Q: The target is a bacterial (S)-ureidoglycine aminohydrolase cupin domain-containing protein: MQEQNLLLANHCLAAASLALDYHDLPAAQTIAGQPRVGTALLGSLGGCNIGVWEMSPSISTDVESDEFFIVLFGDATVSFADGSPELQLSAGSVGHLRAGTATTWTVRQTLRKVYIA

The starting binder is a nanobody: QVQLVESGGGSVQAGGSLRLSCAASGSTSSLRVLGWFRQAPGKEREGVAALDLRYGTPYYADSVKGRFTVSLDNAKNTVYLQMNSLKPEDTALYYCAAYSQNPGRRRGDLLDRYWGQGTQVTVSA

Here is the predicted structure of the unmutated complex.
Amino acid sequence: MQEQNLLLANHCLAAASLALDYHDLPAAQTIAGQPRVGTALLGSLGGCNIGVWEMSPSISTDVESDEFFIVLFGDATVSFADGSPELQLSAGSVGHLRAGTATTWTVRQTLRKVYIA
Amino acid sequence: QVQLVESGGGSVQAGGSLRLSCAASGSTSSLRVLGWFRQAPGKEREGVAALDLRYGTPYYADSVKGRFTVSLDNAKNTVYLQMNSLKPEDTALYYCAAYSQNPGRRRGDLLDRYWGQGTQVTVSA
Repeated sequence: MQEQNLLLANHCLAAASLALDYHDLPAAQTIAGQPRVGTALLGSLGGCNIGVWEMSPSISTDVESDEFFIVLFGDATVSFADGSPELQLSAGSVGHLRAGTATTWTVRQTLRKVYIA
Repeated sequence: QVQLVESGGGSVQAGGSLRLSCAASGSTSSLRVLGWFRQAPGKEREGVAALDLRYGTPYYADSVKGRFTVSLDNAKNTVYLQMNSLKPEDTALYYCAAYSQNPGRRRGDLLDRYWGQGTQVTVSA
């Protein structure tokens, strides 16, 4: 079954308060706390999916897919295994993550972002 | 290389308190996180509490928030876990964990991870 757009054309929604589908990251990805991830797919445009993603205060690891994102609220640092300069994320941050990049997410305050991937 | 030595485990009645200690020694200057995991019989190891050593931010599992407190003695590189209002479901082997940043390494996680041998906590009903 094909996923329907949550956000219809010529409509808007409040992404910052949107109800999300949550799951916990497995222990293998967990460094500190209990990283809980919320997601909701908003729709597709031009071959990209647009959605909302959120993570609770925690420290976790990930291997990234290609995406751009805009941070709605929160406070976090993204560290890179290859030693590249860290990203300091807060409301209004726009970032780009390349597929295959190994990261550590240090979330100090729940971070919610809109992503394009 | 980092060595971790836990202490403070034991048996206690429900509602009681224990304080765990974990002293880190060796190459400690690059430590990023110091904290605690636990594993009950038949369950996966789970994170309990930890400190981000750079920002001072504590992190807790939902099941322990308000009851457990993690703290650090910087001078001794020792993390403490104060466990109050203990419940039988807190019974587990508690492991100290340390994470350090070492350049250019990847073995399924981004930080080098070190574990202590564990200290048993048993909470009787």

Where is the site?

A: It spans the target's helical Ala27, a loop from Thr30 to Gln34, loop residues Pro57 and Ala81, and strand residues including Ser58, Ile59, Thr104 and Thr106. The structures are modelled, so every binding effect is a prediction, not a measurement. Numbering is sequential along each chain, with no antibody scheme.

Q: Call the best design so far the parent. With isoleucine in place of Tyr59, in the binder's CDR2, does the mutant bind less well?

A: Yes, it is predicted to bind less well. Neither design has a reliable pose, so contacts cannot say why.

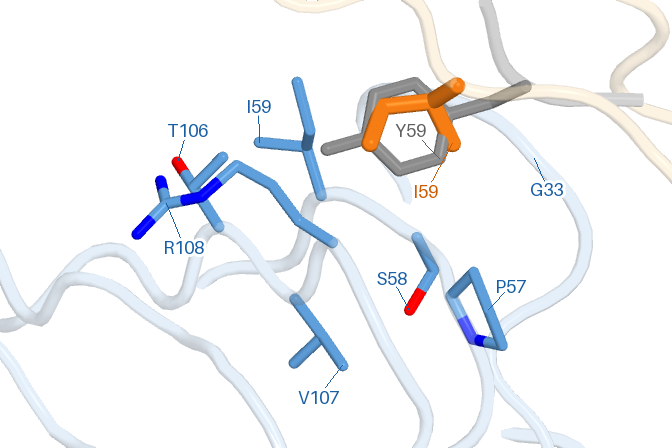
Isoleucine (orange) in place of Tyr59 (gray), near target Pro57, Ser58 and Ile59 (blue). Only one of the repeated predictions is pictured each time, with dashes for its possible hydrogen bonds; the description keeps to bonds found in a majority of the models.

Q: Is binding preserved with leucine in place of Tyr55 and phenylalanine in place of both Tyr59 and Leu110?

A: No, predicted binding is reduced. The pose stays uncertain, and none of these CDR2 and CDR3 substitutions can be singled out.

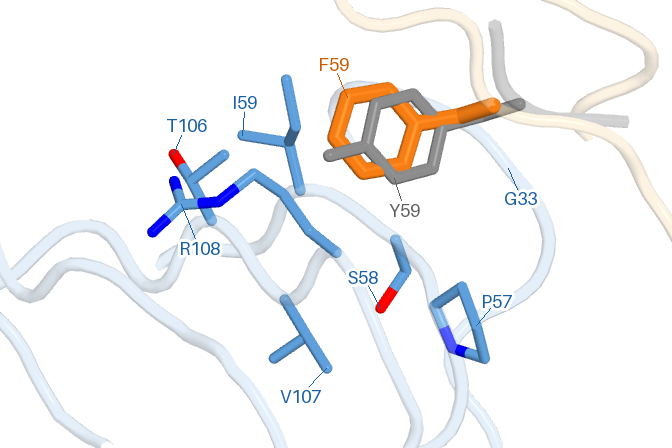
Phenylalanine in place of Tyr59, near target Pro57 and Ile59.

Q: What does lysine in place of Tyr99, in CDR3, do to engagement?

A: It probably weakens it. A flexible, charged chain replaces an aromatic ring, but there is no trustworthy pose to interpret.

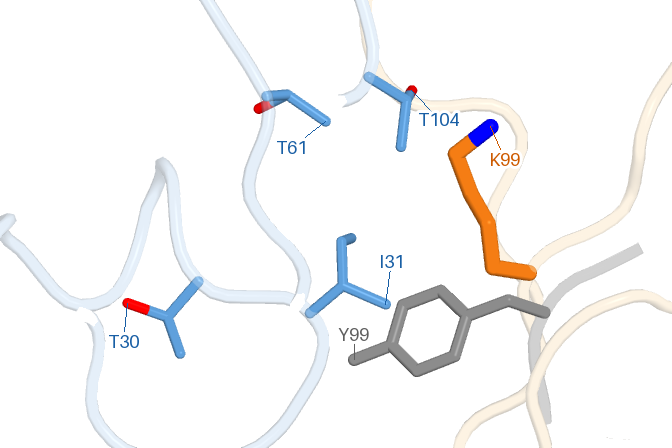
Lysine in place of Tyr99, near target Thr30 and Ile31.

Q: Suppose serine goes in place of Tyr59. What happens?

A: Modelled binding decreases. Serine keeps a hydroxyl without the ring, and the binder's placement remains unresolved. The starting design is still the parent.

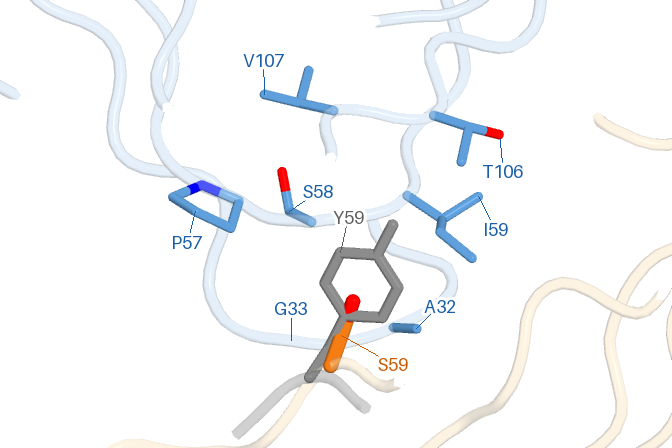
Serine in place of Tyr59, near target Ala32, Pro57 and Ile59.

Q: Does the mutant with leucine in place of Arg54, in CDR2, bind less well?

A: No, it is predicted to bind far better, and becomes the parent. A credible pose emerges, yet Leu54 makes no consistent target contact. Shedding a long, positive side chain may help indirectly, but the contacts don't explain the gain.

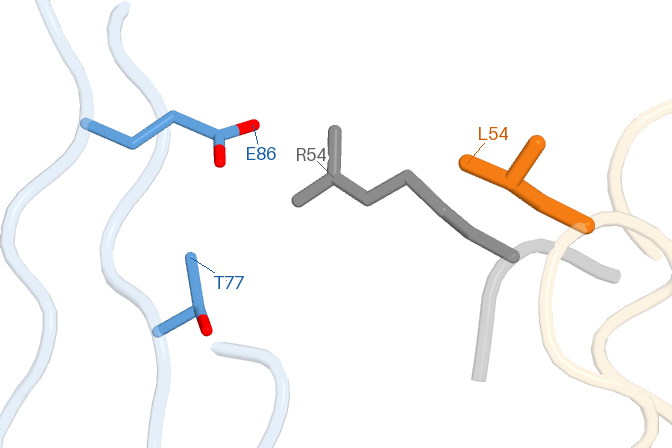
Leucine in place of Arg54, with target Thr77 and Glu86.

Q: Is binding preserved with phenylalanine in place of Tyr99, arginine in place of Gln101 and serine in place of Arg106, all in CDR3?

A: Preserved and improved in the prediction, so all three carry forward. Phe99 still rests against target Ile31 but loses tyrosine's hydrogen bond to the backbone of target Thr30. Binder positions 101 and 106 have no lasting contact before or after, while binder Arg32 gains a hydrogen bond to target Thr106. No single substitution can take the credit.

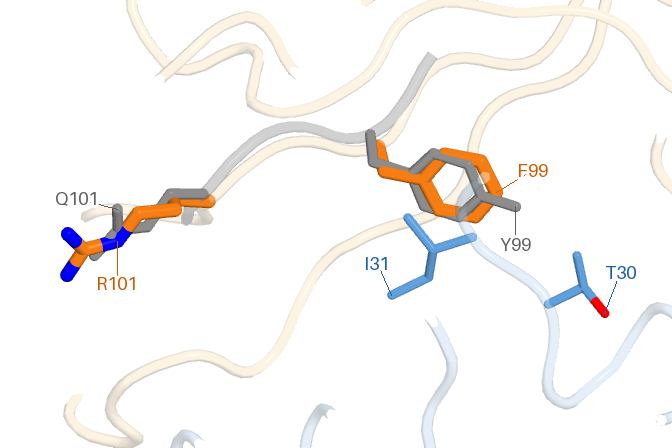
Phenylalanine in place of Tyr99 and arginine in place of Gln101, with target Thr30 and Ile31.

Q: What follows from serine in place of Arg107 and isoleucine in place of Leu110, also in CDR3?

A: Probably stronger engagement, making this the parent. Ser107 only grazes target Ala81, as arginine did, but Ile110 packs against it where leucine hardly reached. A closer nonpolar fit may contribute, as may the lost charge.

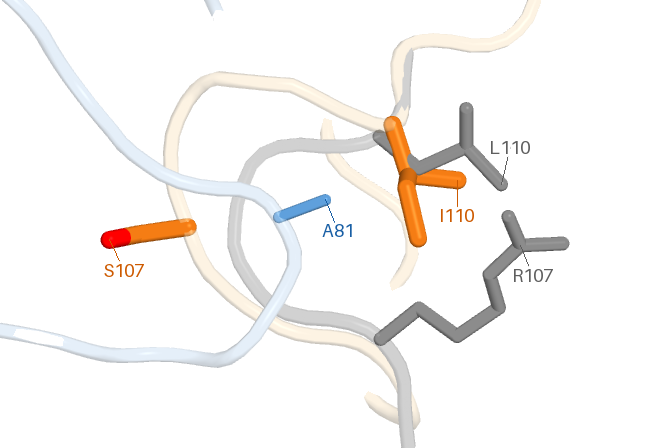
Serine in place of Arg107 and isoleucine in place of Leu110, by target Ala81, with the old binder overlaid on the new pose.

Q: What happens with valine in place of Tyr59, asparagine in place of Ser106 and leucine in place of Asp109?

A: Predicted binding falls sharply, and the pose becomes unreliable. In the parent, Tyr59 lies against target Ala32, Pro57, Ser58 and Ile59, while the other two merely brush the area around target Ala81. Losing the ring is a plausible cause, though not an isolated one.

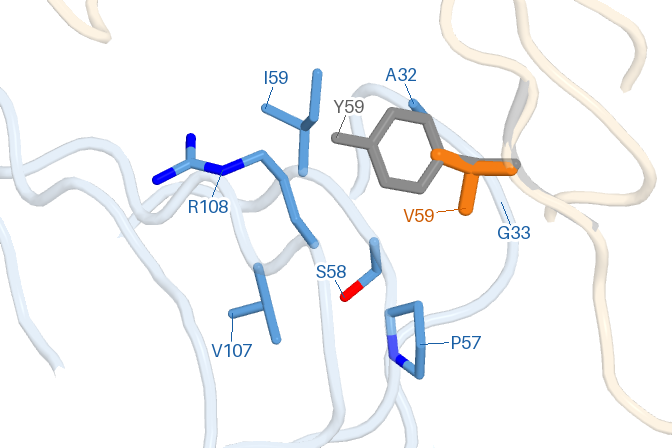
Valine in place of Tyr59, overlaid on the parent's pose near target Ala32, Pro57 and Ile59.

Q: Is binding weaker with aspartate in place of Val33, phenylalanine in place of Tyr59 and tyrosine in place of Leu111?

A: Yes, it is predicted to be far weaker, with no dependable pose. The parent's Val33, in CDR1, and Leu111, in CDR3, both touch target Ile31. Charged or polar groups may suit that hydrophobic side chain poorly, but Tyr59 also loses its hydroxyl here.

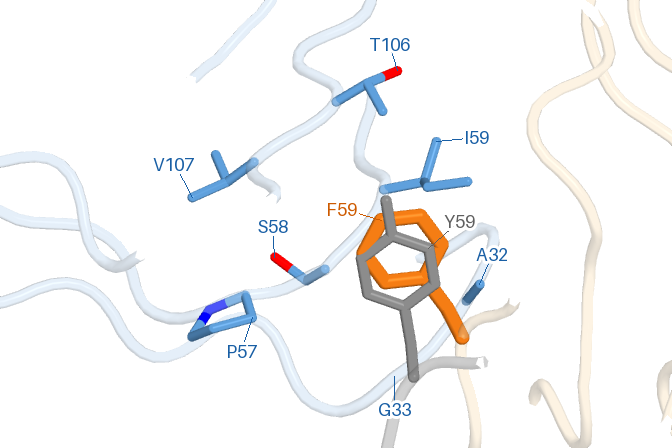
Phenylalanine in place of Tyr59, near target Ala32, Pro57 and Ile59.

Q: Does binding hold up with leucine in place of Gly108 and glutamate in place of Asp109?

A: No, computed binding is greatly reduced. Binder position 108 has no stable contact either way, and Glu109 loses aspartate's faint contacts with target Ser79, Phe80, Ala81 and Thr104. That hardly explains so large a drop; CDR3 may change shape.

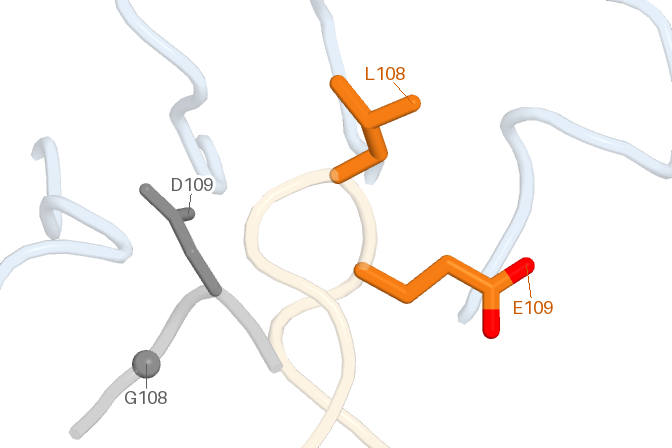
Leucine in place of Gly108 and glutamate in place of Asp109, with the old binder overlaid on the new pose and no target residue close enough to draw.

Q: What do you expect from histidine in place of Tyr59 and isoleucine in place of Gly108?

A: Probably much weaker engagement. The pose turns uncertain. Of the two parent residues, only Tyr59 holds the target steadily, although replacing glycine could also restrict the loop.

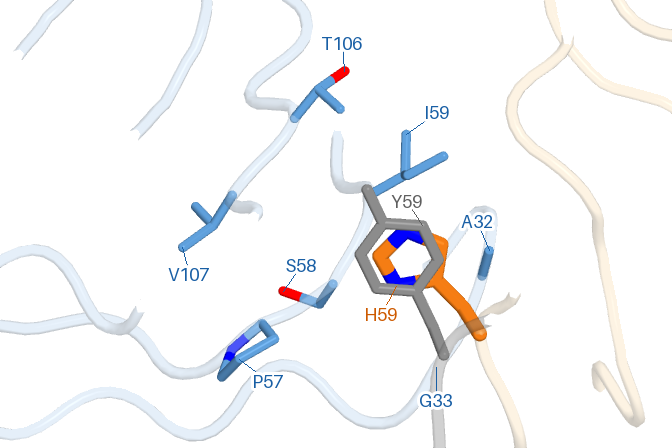
Histidine in place of Tyr59, near target Ala32, Pro57 and Ile59.

Q: And what happens with histidine in place of Tyr59 alone?

A: Predicted binding decreases steeply, again without a settled pose, so this substitution is damaging by itself. The smaller, more polar ring presumably covers tyrosine's largely nonpolar patch poorly.

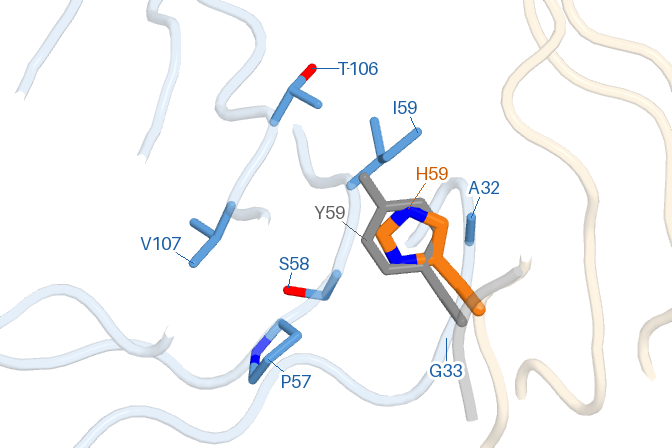
Histidine in place of Tyr59, beside target Pro57, Ser58 and Ile59.

Q: Does the mutant with glycine in place of Arg32, in CDR1, bind less well?

A: Yes, far less well by prediction. The parent's Arg32 hydrogen-bonds to target Thr106, whereas the mutant cannot be placed reliably. Either the missing side chain or a looser backbone could be responsible.

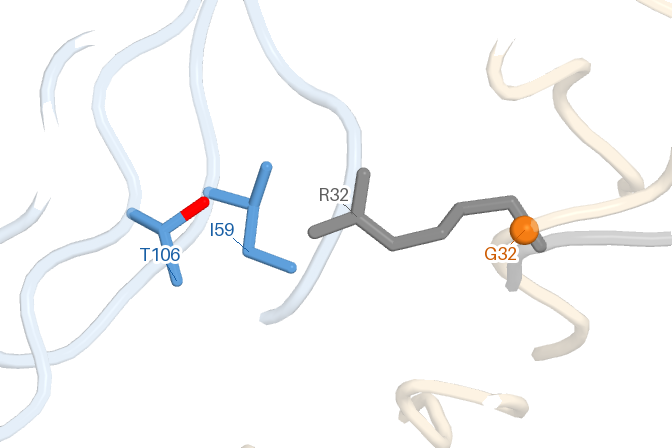
Glycine in place of Arg32, near target Ile59 and Thr106.

Q: Is binding preserved with tryptophan in place of Leu111?

A: It is predicted to improve, and this mutant becomes the parent. Trp111 keeps leucine's contact with target Ile31 and adds both packing and a hydrogen bond with target Thr104. Its broad ring and NH donor apparently outweigh the hydrogen bonds lost elsewhere: binder Arg32 to target Thr106, and binder Arg113 to the backbones of target Ala27 and Thr30.

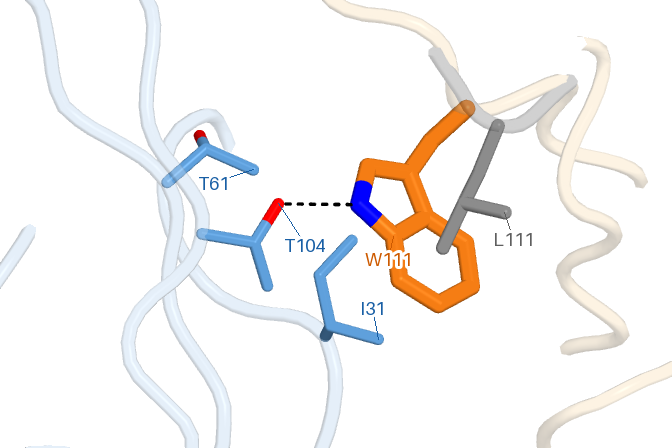
Tryptophan in place of Leu111, near target Ile31, Thr61 and Thr104.

Q: How does asparagine in place of Gly108 affect engagement?

A: There is probably no real change, so the parent stays. Glycine skims target Ala81 and Ala102, while asparagine leans on target Val63, with no evident net benefit.

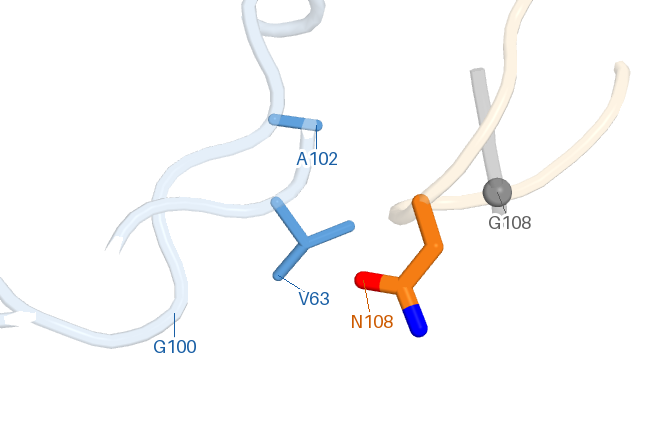
Asparagine in place of Gly108, near target Val63 and Ala102.

Q: Suppose glutamine goes in place of both Tyr59 and Gly108. What happens?

A: Modelled binding drops heavily. Gln59 keeps target Ala32, Pro57 and Ser58 but loses Ile59, and Gln108 meets target Val63. New contacts from binder Arg32 and Tyr55 to target Thr106, and binder Val33 to target Ala32, don't compensate. Since the similar Asn108 is tolerated, losing tyrosine is the likelier cause.

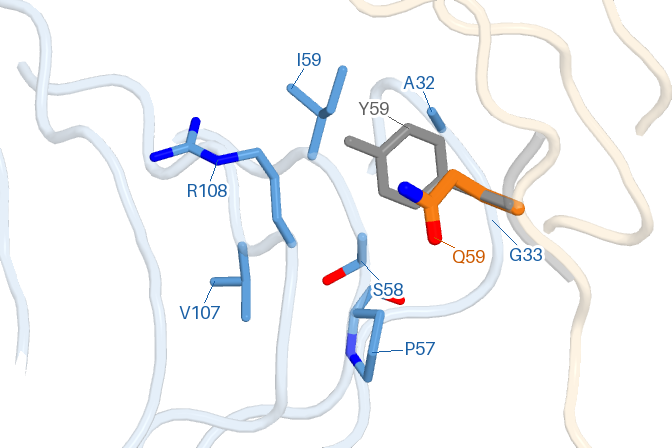
Glutamine in place of Tyr59, near target Ala32, Pro57 and Ile59.

Q: Is binding weaker with lysine in place of Tyr59?

A: Yes, it is expected to be much weaker. No convincing pose remains, and a flexible, charged chain seems a poor substitute for a flat ring against target Pro57 and Ile59.

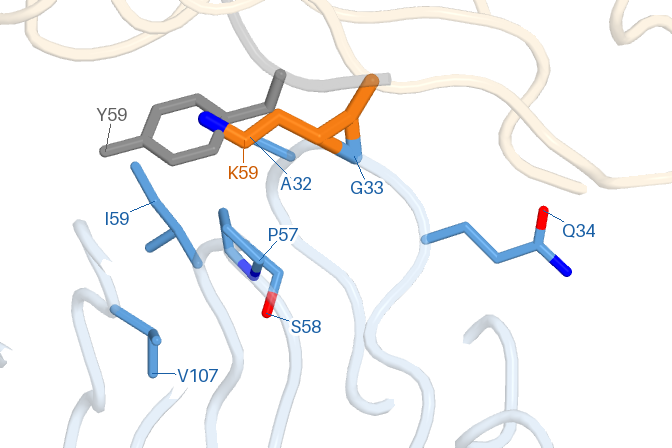
Lysine in place of Tyr59, near target Ala32, Pro57 and Ile59.

Q: Is binding preserved with glutamate in place of Asp109, phenylalanine in place of Ile110 and leucine in place of Trp111?

A: No, predicted binding is reduced. Glu109 loses a glancing contact with target Thr61, and Phe110 still sits against target Ala81. Leu111 keeps target Ile31 but gives up Thr104, while binder Arg32 regains its bond to target Thr106. Undoing tryptophan's gain probably contributes.

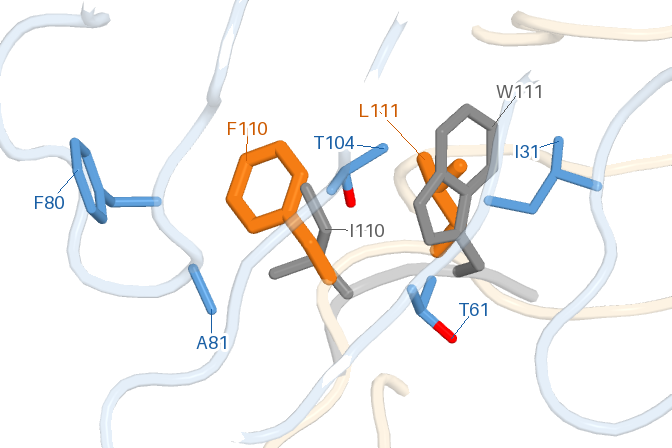
Phenylalanine in place of Ile110 and leucine in place of Trp111, near target Ile31, Ala81 and Thr104.

Q: Which design is best overall?

A: The parent carrying Leu54, Phe99, Arg101, Ser106, Ser107, Ile110 and Trp111. It has a confidently modelled interface and is predicted to bind far better than the start. Its sequence is: QVQLVESGGGSVQAGGSLRLSCAASGSTSSLRVLGWFRQAPGKEREGVAALDLLYGTPYYADSVKGRFTVSLDNAKNTVYLQMNSLKPEDTALYYCAAFSRNPGRSSGDIWDRYWGQGTQVTVSA

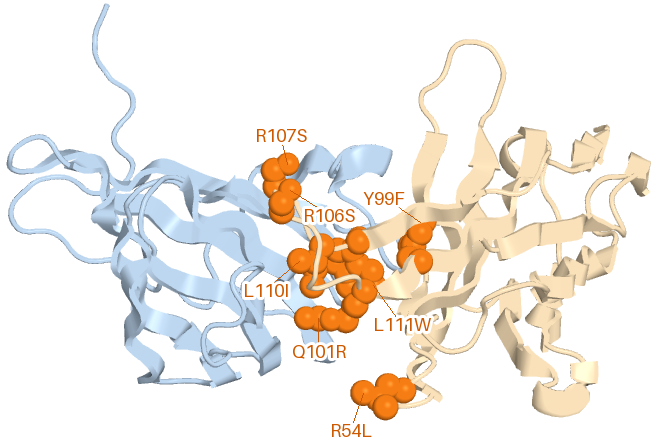
The final complex, with the target pale blue, the binder pale orange and side chains that differ from the start as orange spheres.

Q: So what does this target want from a binder?

A: The predictions favor hydrophobic side chains around target Ile31, supplied by binder Val33, Phe99 and Trp111, with the tryptophan also hydrogen-bonding to target Thr104. They favor binder Tyr59 across target Ala32, Pro57, Ser58 and Ile59, and nonpolar Ile110 against target Ala81. Binder Phe37, Arg45, Ala50 and Ala61 add packing along the target's Ala27 to Gln34 stretch, though alternatives there are unexplored.

Elsewhere in the binder, they strongly favor leucine over arginine at 54, despite its lack of steady contact. They disfavor replacing Tyr59, putting glycine at 32, and pairing leucine at 108 with glutamate at 109. Charge beside target Ile31 also looks best avoided, though that evidence is less direct.